# Binder mutations against a putative excision nuclease, step by step

The target is a putative excision nuclease from Mycobacteriales; the sequence shown may be only one domain of it. The binder is an 84-residue miniprotein.

Target sequence: MTELKAEPRLHPVPAVMSRLGVGRSKVFELIESGELRSVKIGRRRLVSEASLIEFIEKADEAGRA

Starting binder sequence: GLMSLAEIERRLARIGEADAFPIARRAMERVGAPEVDADGFQVVKDVIYEAQAAEDLSDAEIERRMEAKLKRSLRRYRARKANQ

Backbone model:
Amino acid sequence: MTELKAEPRLHPVPAVMSRLGVGRSKVFELIESGELRSVKIGRRRLVSEASLIEFIEKADEAGRA
Amino acid sequence: GLMSLAEIERRLARIGEADAFPIARRAMERVGAPEVDADGFQVVKDVIYEAQAAEDLSDAEIERRMEAKLKRSLRRYRARKANQ
Repeated sequence: MTELKAEPRLHPVPAVMSRLGVGRSKVFELIESGELRSVKIGRRRLVSEASLIEFIEKADEAGRA
Repeated sequence: GLMSLAEIERRLARIGEADAFPIARRAMERVGAPEVDADGFQVVKDVIYEAQAAEDLSDAEIERRMEAKLKRSLRRYRARKANQ
């Protein structure tokens, strides 16, 4: 059974900062590089839960190599 | 290298931020900076991103913040050139 569920959630940047433990500048670097997928709704930049989960999983995998 | 307004517009479009160019243009005009260096462009991006992370900033407030930070960037640029 997979523990990973991509809930239909969009997260504002402060939540992404907290979730990943990084600052605002780093979050936007990751968005610019395409490592975090995002959308704008109005002026707000939001990151999908699926993208966050994928990023965390890739980071965990790279850290074990 | 210094970046013109046209180059700023192109760079913002490349990162999907074309909508922010009118604010950046007005801020650069108000400080009297028709061109900016890499530090100045980073300031433009930082304020755009600050606005995207915040929930209630008006265009006028974004422009005001950008103007203030661009003034500091211009001072840094002038200080660097005075030391060469």

The site on the target combines two surfaces. One is helical, with Val13, Pro14, Arg24, Phe28 and Glu32. The other is a strand-and-loop stretch rich in positive charge: Lys40, Gly42, Arg43, Arg44 and Arg45. The starting binder meets the basic stretch with acids: its Glu17 pairs with target Lys40 and Arg45, its Glu55 with Arg44, and its Asp59 with Arg43. Its third helix covers the helical surface, where binder Tyr49 lies against Phe28 and Glu32, and binder Lys45 pairs with Glu32. Binder Gln52 bridges the two surfaces.

Both the structures and the binding outcomes here are computed, the outcomes by a model judging modelled interfaces; nothing was measured in a laboratory. Each step starts from the best design so far.

1. The first mutation is p.Ala53Val, on the binder's third helix. Ala53 rests on target Val13. The mutant ranks about level with the starting design, which stays the best design so far. Val53 reaches more of the target, touching Val13, Pro14, Arg24 and Phe28, but the salt bridge from binder Glu55 to target Arg44 disappears. Perhaps the added nonpolar contact and the lost charge pairing roughly cancel.

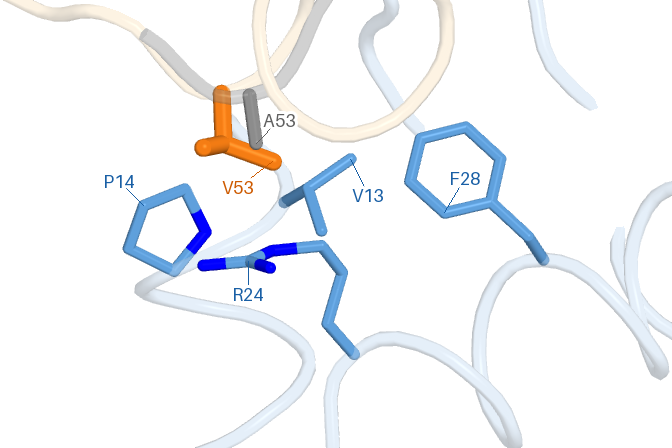
Binder mutation p.Ala53Val, with the old side chain in gray, the new one in orange, and target residues Val13, Pro14, Arg24 and Phe28 in blue. Only one of the repeated predictions is pictured each time, with dashes for its possible hydrogen bonds; a bond that most other predictions lack is treated as absent in the text.

2. This step combines p.Glu17Asp, p.Tyr49Phe and p.Asp59Phe. Glu17 pairs with target Lys40 and Arg45, Tyr49 packs against Phe28 and hydrogen-bonds to Glu32, and Asp59 pairs with Arg43. Predicted affinity falls sharply, and the starting design is kept. The model gives no trustworthy placement for the mutant, so there are no new contacts to read. One plausible factor is the lost polarity, since Phe49 has no hydroxyl for Glu32 and Phe59 no charge for Arg43, but the three changes cannot be separated.

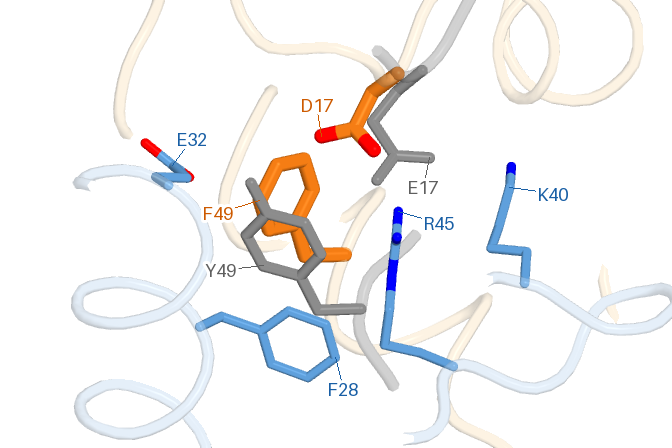
Binder mutations p.Glu17Asp and p.Tyr49Phe, laid onto the earlier design's pose, near target Phe28, Glu32, Lys40 and Arg45.

3. Here p.Tyr49Leu stands alone. Tyr49 is the binder residue that packs on target Phe28 and Glu32 and hydrogen-bonds to Glu32. The mutant is much less likely to bind, by the model, and is not carried forward. Its docked position is unreliable, so the new contacts are unknown. Leucine is still nonpolar, but it lacks both the aromatic ring and the hydroxyl, and losing these is the likely reason.

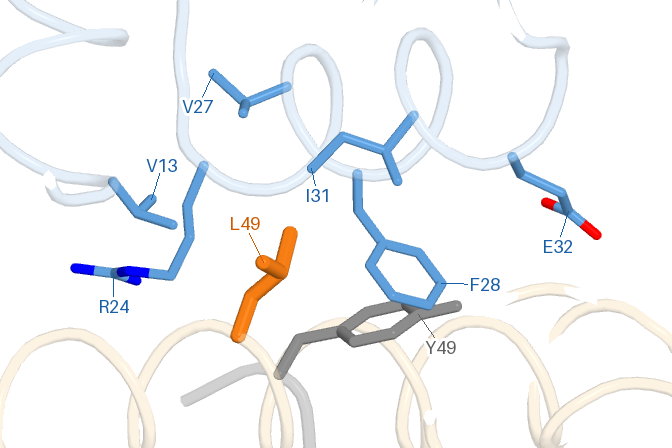
Binder mutation p.Tyr49Leu, near target Val13, Arg24, Val27, Phe28, Ile31 and Glu32.

4. Three mutations come together: p.Glu17Asp, p.Ala51Asp and p.Ala54Val. Glu17 holds its salt bridges to target Lys40 and Arg45, while Ala51 and Ala54 only graze Arg43 and Arg44. The triple mutant ranks far lower, and the starting design remains in place. The model cannot settle how it docks. An extra acid near Arg43 might have been expected to help, so simple charge counting does not explain this result, and no single mutation can be blamed.

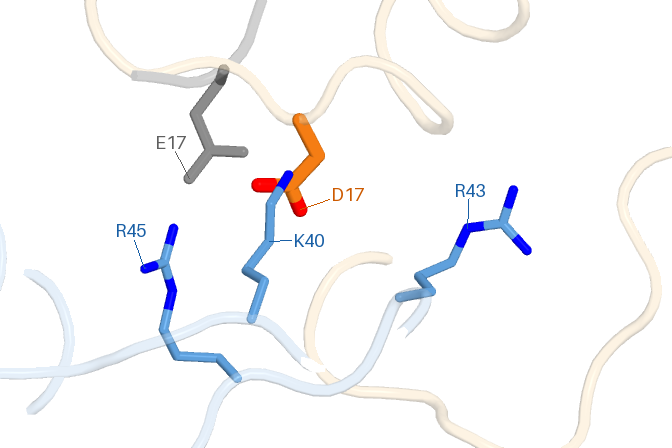
Binder mutation p.Glu17Asp, laid onto the earlier design's pose, near target Lys40, Arg43 and Arg45.

5. The next set is p.Ala51Lys, p.Glu55Lys and p.Asp59Pro. Ala51 sits lightly by target Arg43, Glu55 packs on and pairs with Arg44, and Asp59 pairs with Arg43. Predicted binding is greatly reduced, so the set is dropped. No dependable interface is modelled. A likely contributor is charge: two acids vanish and two lysines appear beside target arginines, where like charges repel.

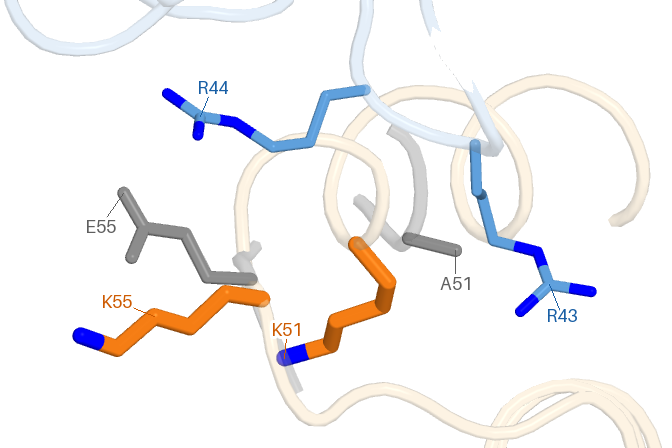
Binder mutations p.Ala51Lys and p.Glu55Lys, laid onto the earlier design's pose, near target Arg43 and Arg44.

6. Now p.Glu55Tyr is tried by itself. Glu55, in a binder loop, packs on target Arg44 and forms a salt bridge with it. Predicted binding is essentially unchanged, and the starting design is retained. Tyr55 gives up the salt bridge but lies against target Pro12, Pro14 and Arg44. The broad aromatic side chain probably makes up in packing what it loses in charge.

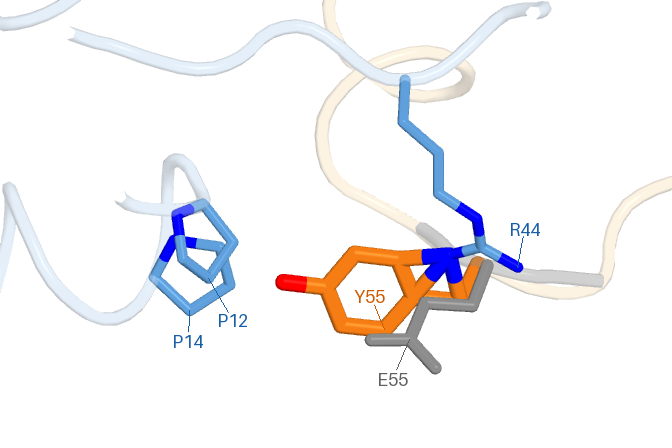
Binder mutation p.Glu55Tyr, near target Pro12, Pro14 and Arg44.

7. This step changes three neighbors on the third helix: p.Tyr49Lys, p.Glu50Lys and p.Gln52Leu. Tyr49 contacts target Phe28 and Glu32, Glu50 lies on Arg24, and Gln52 packs on Phe28, Lys40 and Arg45 while hydrogen-bonding to Arg45. The mutant ranks far lower and is set aside, with no interface the model trusts. Lys50 would put a positive charge near Arg24, and this may be part of the cause, though the changes arrive together.

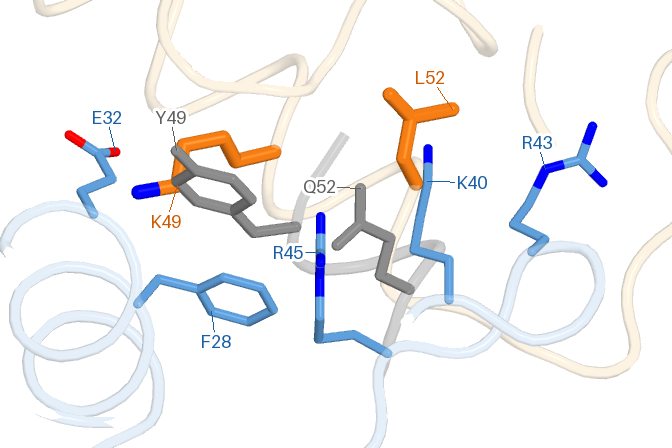
Binder mutations p.Tyr49Lys and p.Gln52Leu, laid onto the earlier design's pose, near target Phe28, Glu32, Lys40, Arg43 and Arg45.

8. A single mutation follows, p.Gln52Tyr. Gln52 touches target Phe28, Lys40 and Arg45, and bonds to Arg45 through both its side chain and its backbone. Predicted affinity drops steeply, leaving the starting design in front. The mutant's placement is too uncertain to list contacts. Tyrosine is much bulkier than glutamine, so it may not fit the space between these target residues.

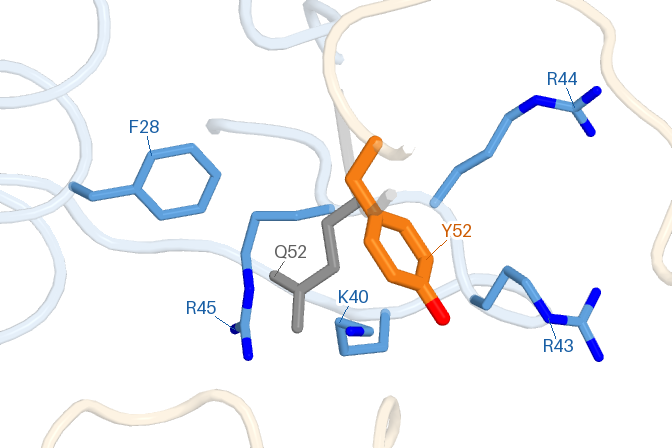
Binder mutation p.Gln52Tyr, near target Phe28, Lys40, Arg43, Arg44 and Arg45.

9. The mutation p.Ala20Ser is on the binder's second helix, where Ala20 has no steady contact with the target. Predicted binding is improved, and this mutant becomes the best design so far. Ser20 hydrogen-bonds to target Lys40 and Arg43. Backbone hydrogen bonds also appear from binder Gly16 to Arg45, Asp19 to Arg43 and Ala54 to Arg44, while the salt bridges of Glu55 and Asp59 and the backbone bond from Leu57 to Arg43 are lost. The small hydroxyl, a polar partner for basic residues, is the likely benefit.

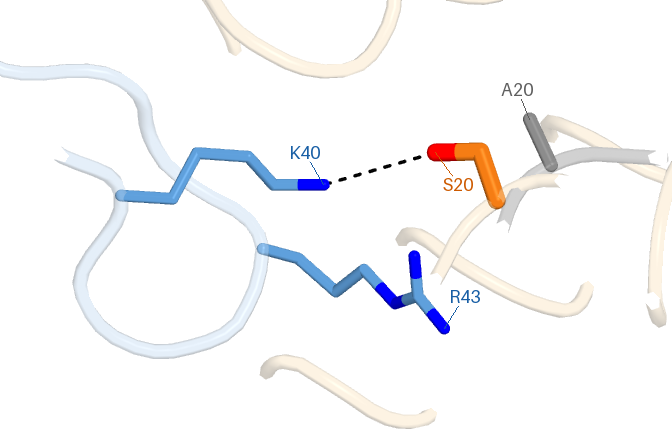
Binder mutation p.Ala20Ser, near target Lys40 and Arg43.

10. Built on Ser20, this step joins p.Ser20Thr, p.Gln52His and p.Leu57Lys. Ser20 bonds to target Lys40 and Arg43, Gln52 packs on Phe28, Lys40 and Arg45 and bonds to Arg45, and Leu57 uses its backbone to bond to Arg44. The combination ranks lower, so the Ser20 design stays. Thr20 and Lys57 keep those hydrogen bonds, and His52 keeps the packing but not the bond to Arg45. Contacts from binder Glu50 to Arg24 and Ala53 to Val13 also go. The lost polar contact at position 52 may matter, but the set does not isolate it.

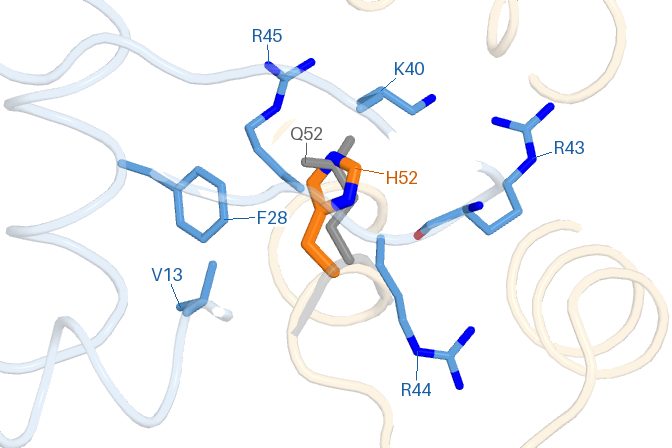
Binder mutation p.Gln52His, near target Val13, Phe28, Lys40, Arg43, Arg44 and Arg45.

11. The mutations are p.Gly16Leu, p.Glu17Phe and p.Glu50Leu. Gly16 makes a backbone hydrogen bond to target Arg45, Glu17 pairs with Lys40 and Arg45, and Glu50 packs on Arg24. By the model, this mutant is far less likely to bind, and it is discarded. The predicted docking is not credible. Two acids facing basic residues become nonpolar, which is a reasonable suspect, as is the bulk added at Gly16.

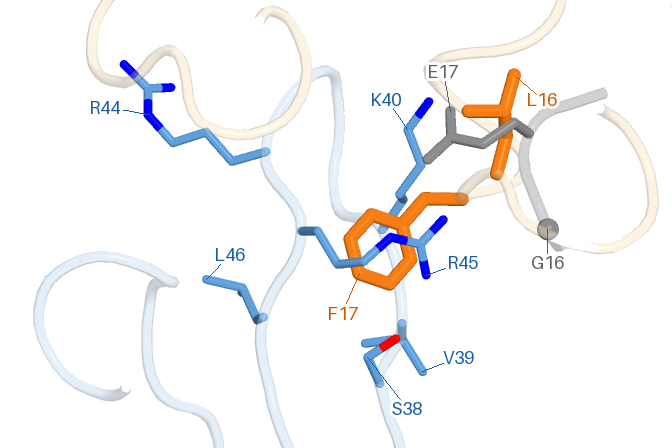
Binder mutations p.Gly16Leu and p.Glu17Phe, laid onto the earlier design's pose, near target Ser38, Val39, Lys40, Arg44, Arg45 and Leu46.

12. Next come p.Ile15Tyr, p.Tyr49Arg and p.Met66Gln. Ile15 packs on target Glu32, Tyr49 on Phe28 and Glu32 with a hydrogen bond to the latter, and Met66 sits at the edge of Arg43. Predicted affinity falls a long way, and the Ser20 design is kept. The model offers no firm pose. Arg49 could in principle attract Glu32, but it lacks tyrosine's ring for Phe28, a possible reason within a mixed set.

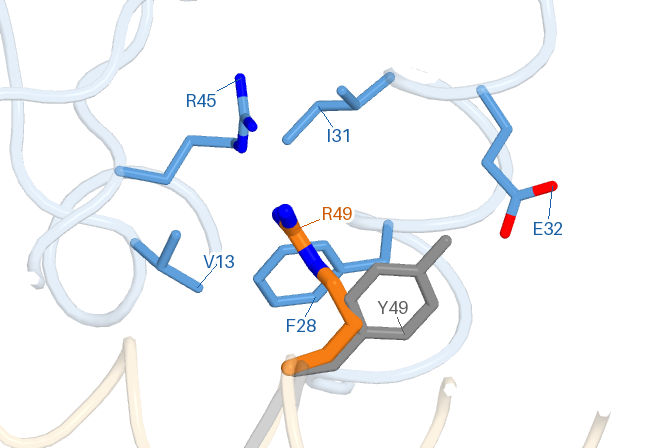
Binder mutation p.Tyr49Arg, laid onto the earlier design's pose, near target Val13, Phe28, Ile31, Glu32 and Arg45.

13. This step groups p.Glu50Lys, p.Ala51Glu and p.Gln52Gly. Glu50 lies on target Arg24, Ala51 is near Arg43, and Gln52 contacts Phe28, Lys40 and Arg45. Predicted binding is severely reduced, and nothing is carried forward. The interface cannot be modelled with confidence. Glycine has no side chain to replace glutamine's packing and hydrogen bond, which probably contributes, alongside the charge reversal at position 50.

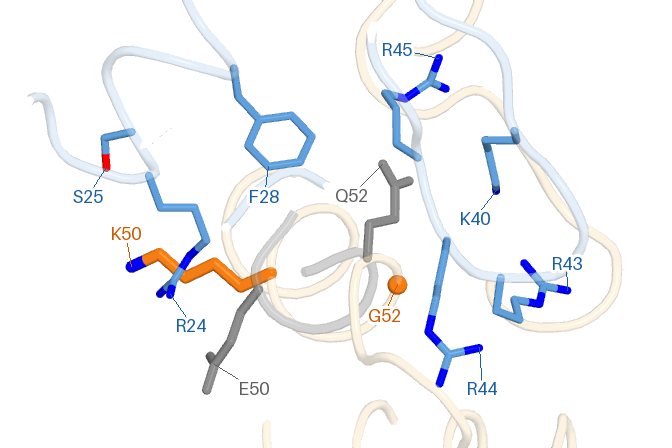
Binder mutations p.Glu50Lys and p.Gln52Gly, laid onto the earlier design's pose, near target Arg24, Ser25, Phe28, Lys40, Arg43, Arg44 and Arg45.

14. The lone mutation p.Glu67Leu is on the binder's fourth helix, where Glu67 has no steady contact with the target. The mutant ranks far lower, and the Ser20 design holds its place. Leu67 touches nothing on the target either. Elsewhere, Asp59 regains its salt bridge to Arg43, while backbone bonds from Asp19 to Arg43 and Ala54 to Arg44 are lost. These shifts do not clearly explain so large a fall.

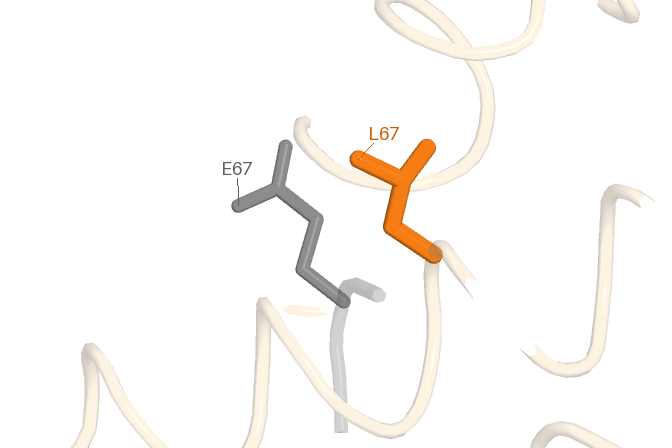
Binder mutation p.Glu67Leu, with the old binder laid onto the new pose and no target residue close enough to be drawn.

15. In the binder loop, p.Leu57Gly is tested alone. Leu57 hydrogen-bonds to target Arg44 through its backbone. Predicted affinity rises, and the Ser20, Gly57 binder is now the best design so far. Gly57 keeps that bond, and Asp56 adds another backbone bond to Arg44, although contacts from Ile15, Gly16 and Asp59 are lost. Since the useful contact belongs to the backbone, the smaller residue may simply relieve crowding.

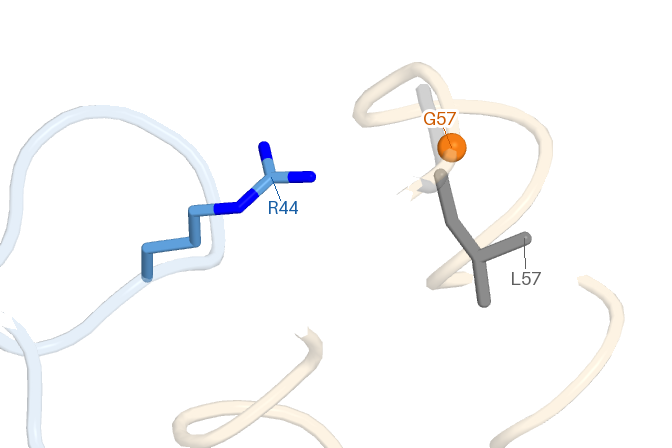
Binder mutation p.Leu57Gly, near target Arg44.

16. The set here is p.Glu17Ala, p.Val44Ile and p.Asp56Gln. Glu17 pairs with target Lys40 and Arg45, Val44 has no steady target contact, and Asp56 bonds to Arg44 through its backbone. The triple mutant ranks higher and is carried forward. Ala17 and Ile44 make no steady contact, Gln56 only skims Arg44, and Gly16 regains its backbone bond to Arg45. The contacts do not explain the gain, and credit cannot be divided among the three.

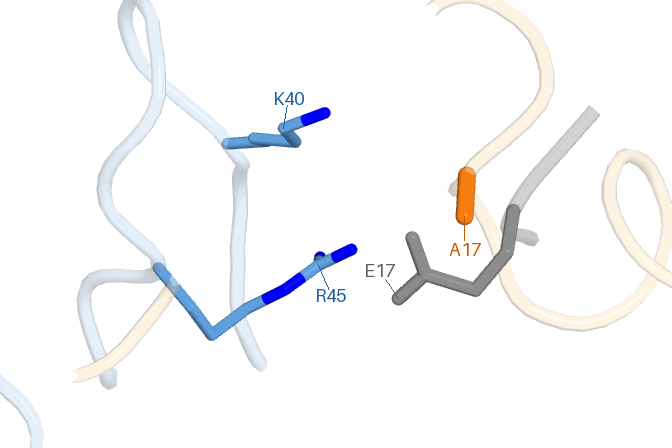
Binder mutation p.Glu17Ala, near target Lys40 and Arg45.

The last mutant is the overall best, predicted to bind far better than the starting design. It carries p.Glu17Ala, p.Ala20Ser, p.Val44Ile, p.Asp56Gln and p.Leu57Gly.

Final binder sequence: GLMSLAEIERRLARIGAADSFPIARRAMERVGAPEVDADGFQVIKDVIYEAQAAEQGSDAEIERRMEAKLKRSLRRYRARKANQ

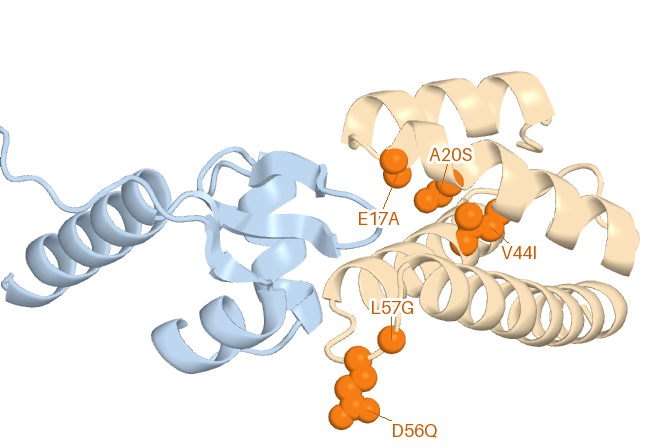
The whole final complex, with the target in pale blue, the binder in pale orange, and the side chains that differ from the start as orange spheres.

What does this target want from a binder? The predictions favor a third helix that keeps Tyr49 and Gln52. Position 49 faces target Phe28 and Glu32 and seems to need an aromatic ring with a hydroxyl: leucine fails alone, and phenylalanine, lysine and arginine fail in combinations. Position 52 suits a mid-sized polar side chain against Phe28, Lys40 and Arg45; tyrosine fails alone, and leucine, histidine and glycine in sets.

Around the basic stretch, the final model uses binder Asp19, Asp59 and Glu63 for salt bridges, and Ser20 for a small polar contact. Acids are not needed everywhere, though: Glu17 is absent from the best design, and tyrosine does as well as glutamate at position 55. Lysines facing target arginines are best avoided, with the caution that they were tried only in combinations. Near Glu32 the preference reverses, and binder Lys45 fits.

Position 53 accepts alanine or valine beside Val13, and glycine is favored at position 57, where the backbone makes the contact. Finally, Glu67 is best left alone, a reminder that a residue can matter to the prediction without touching the target.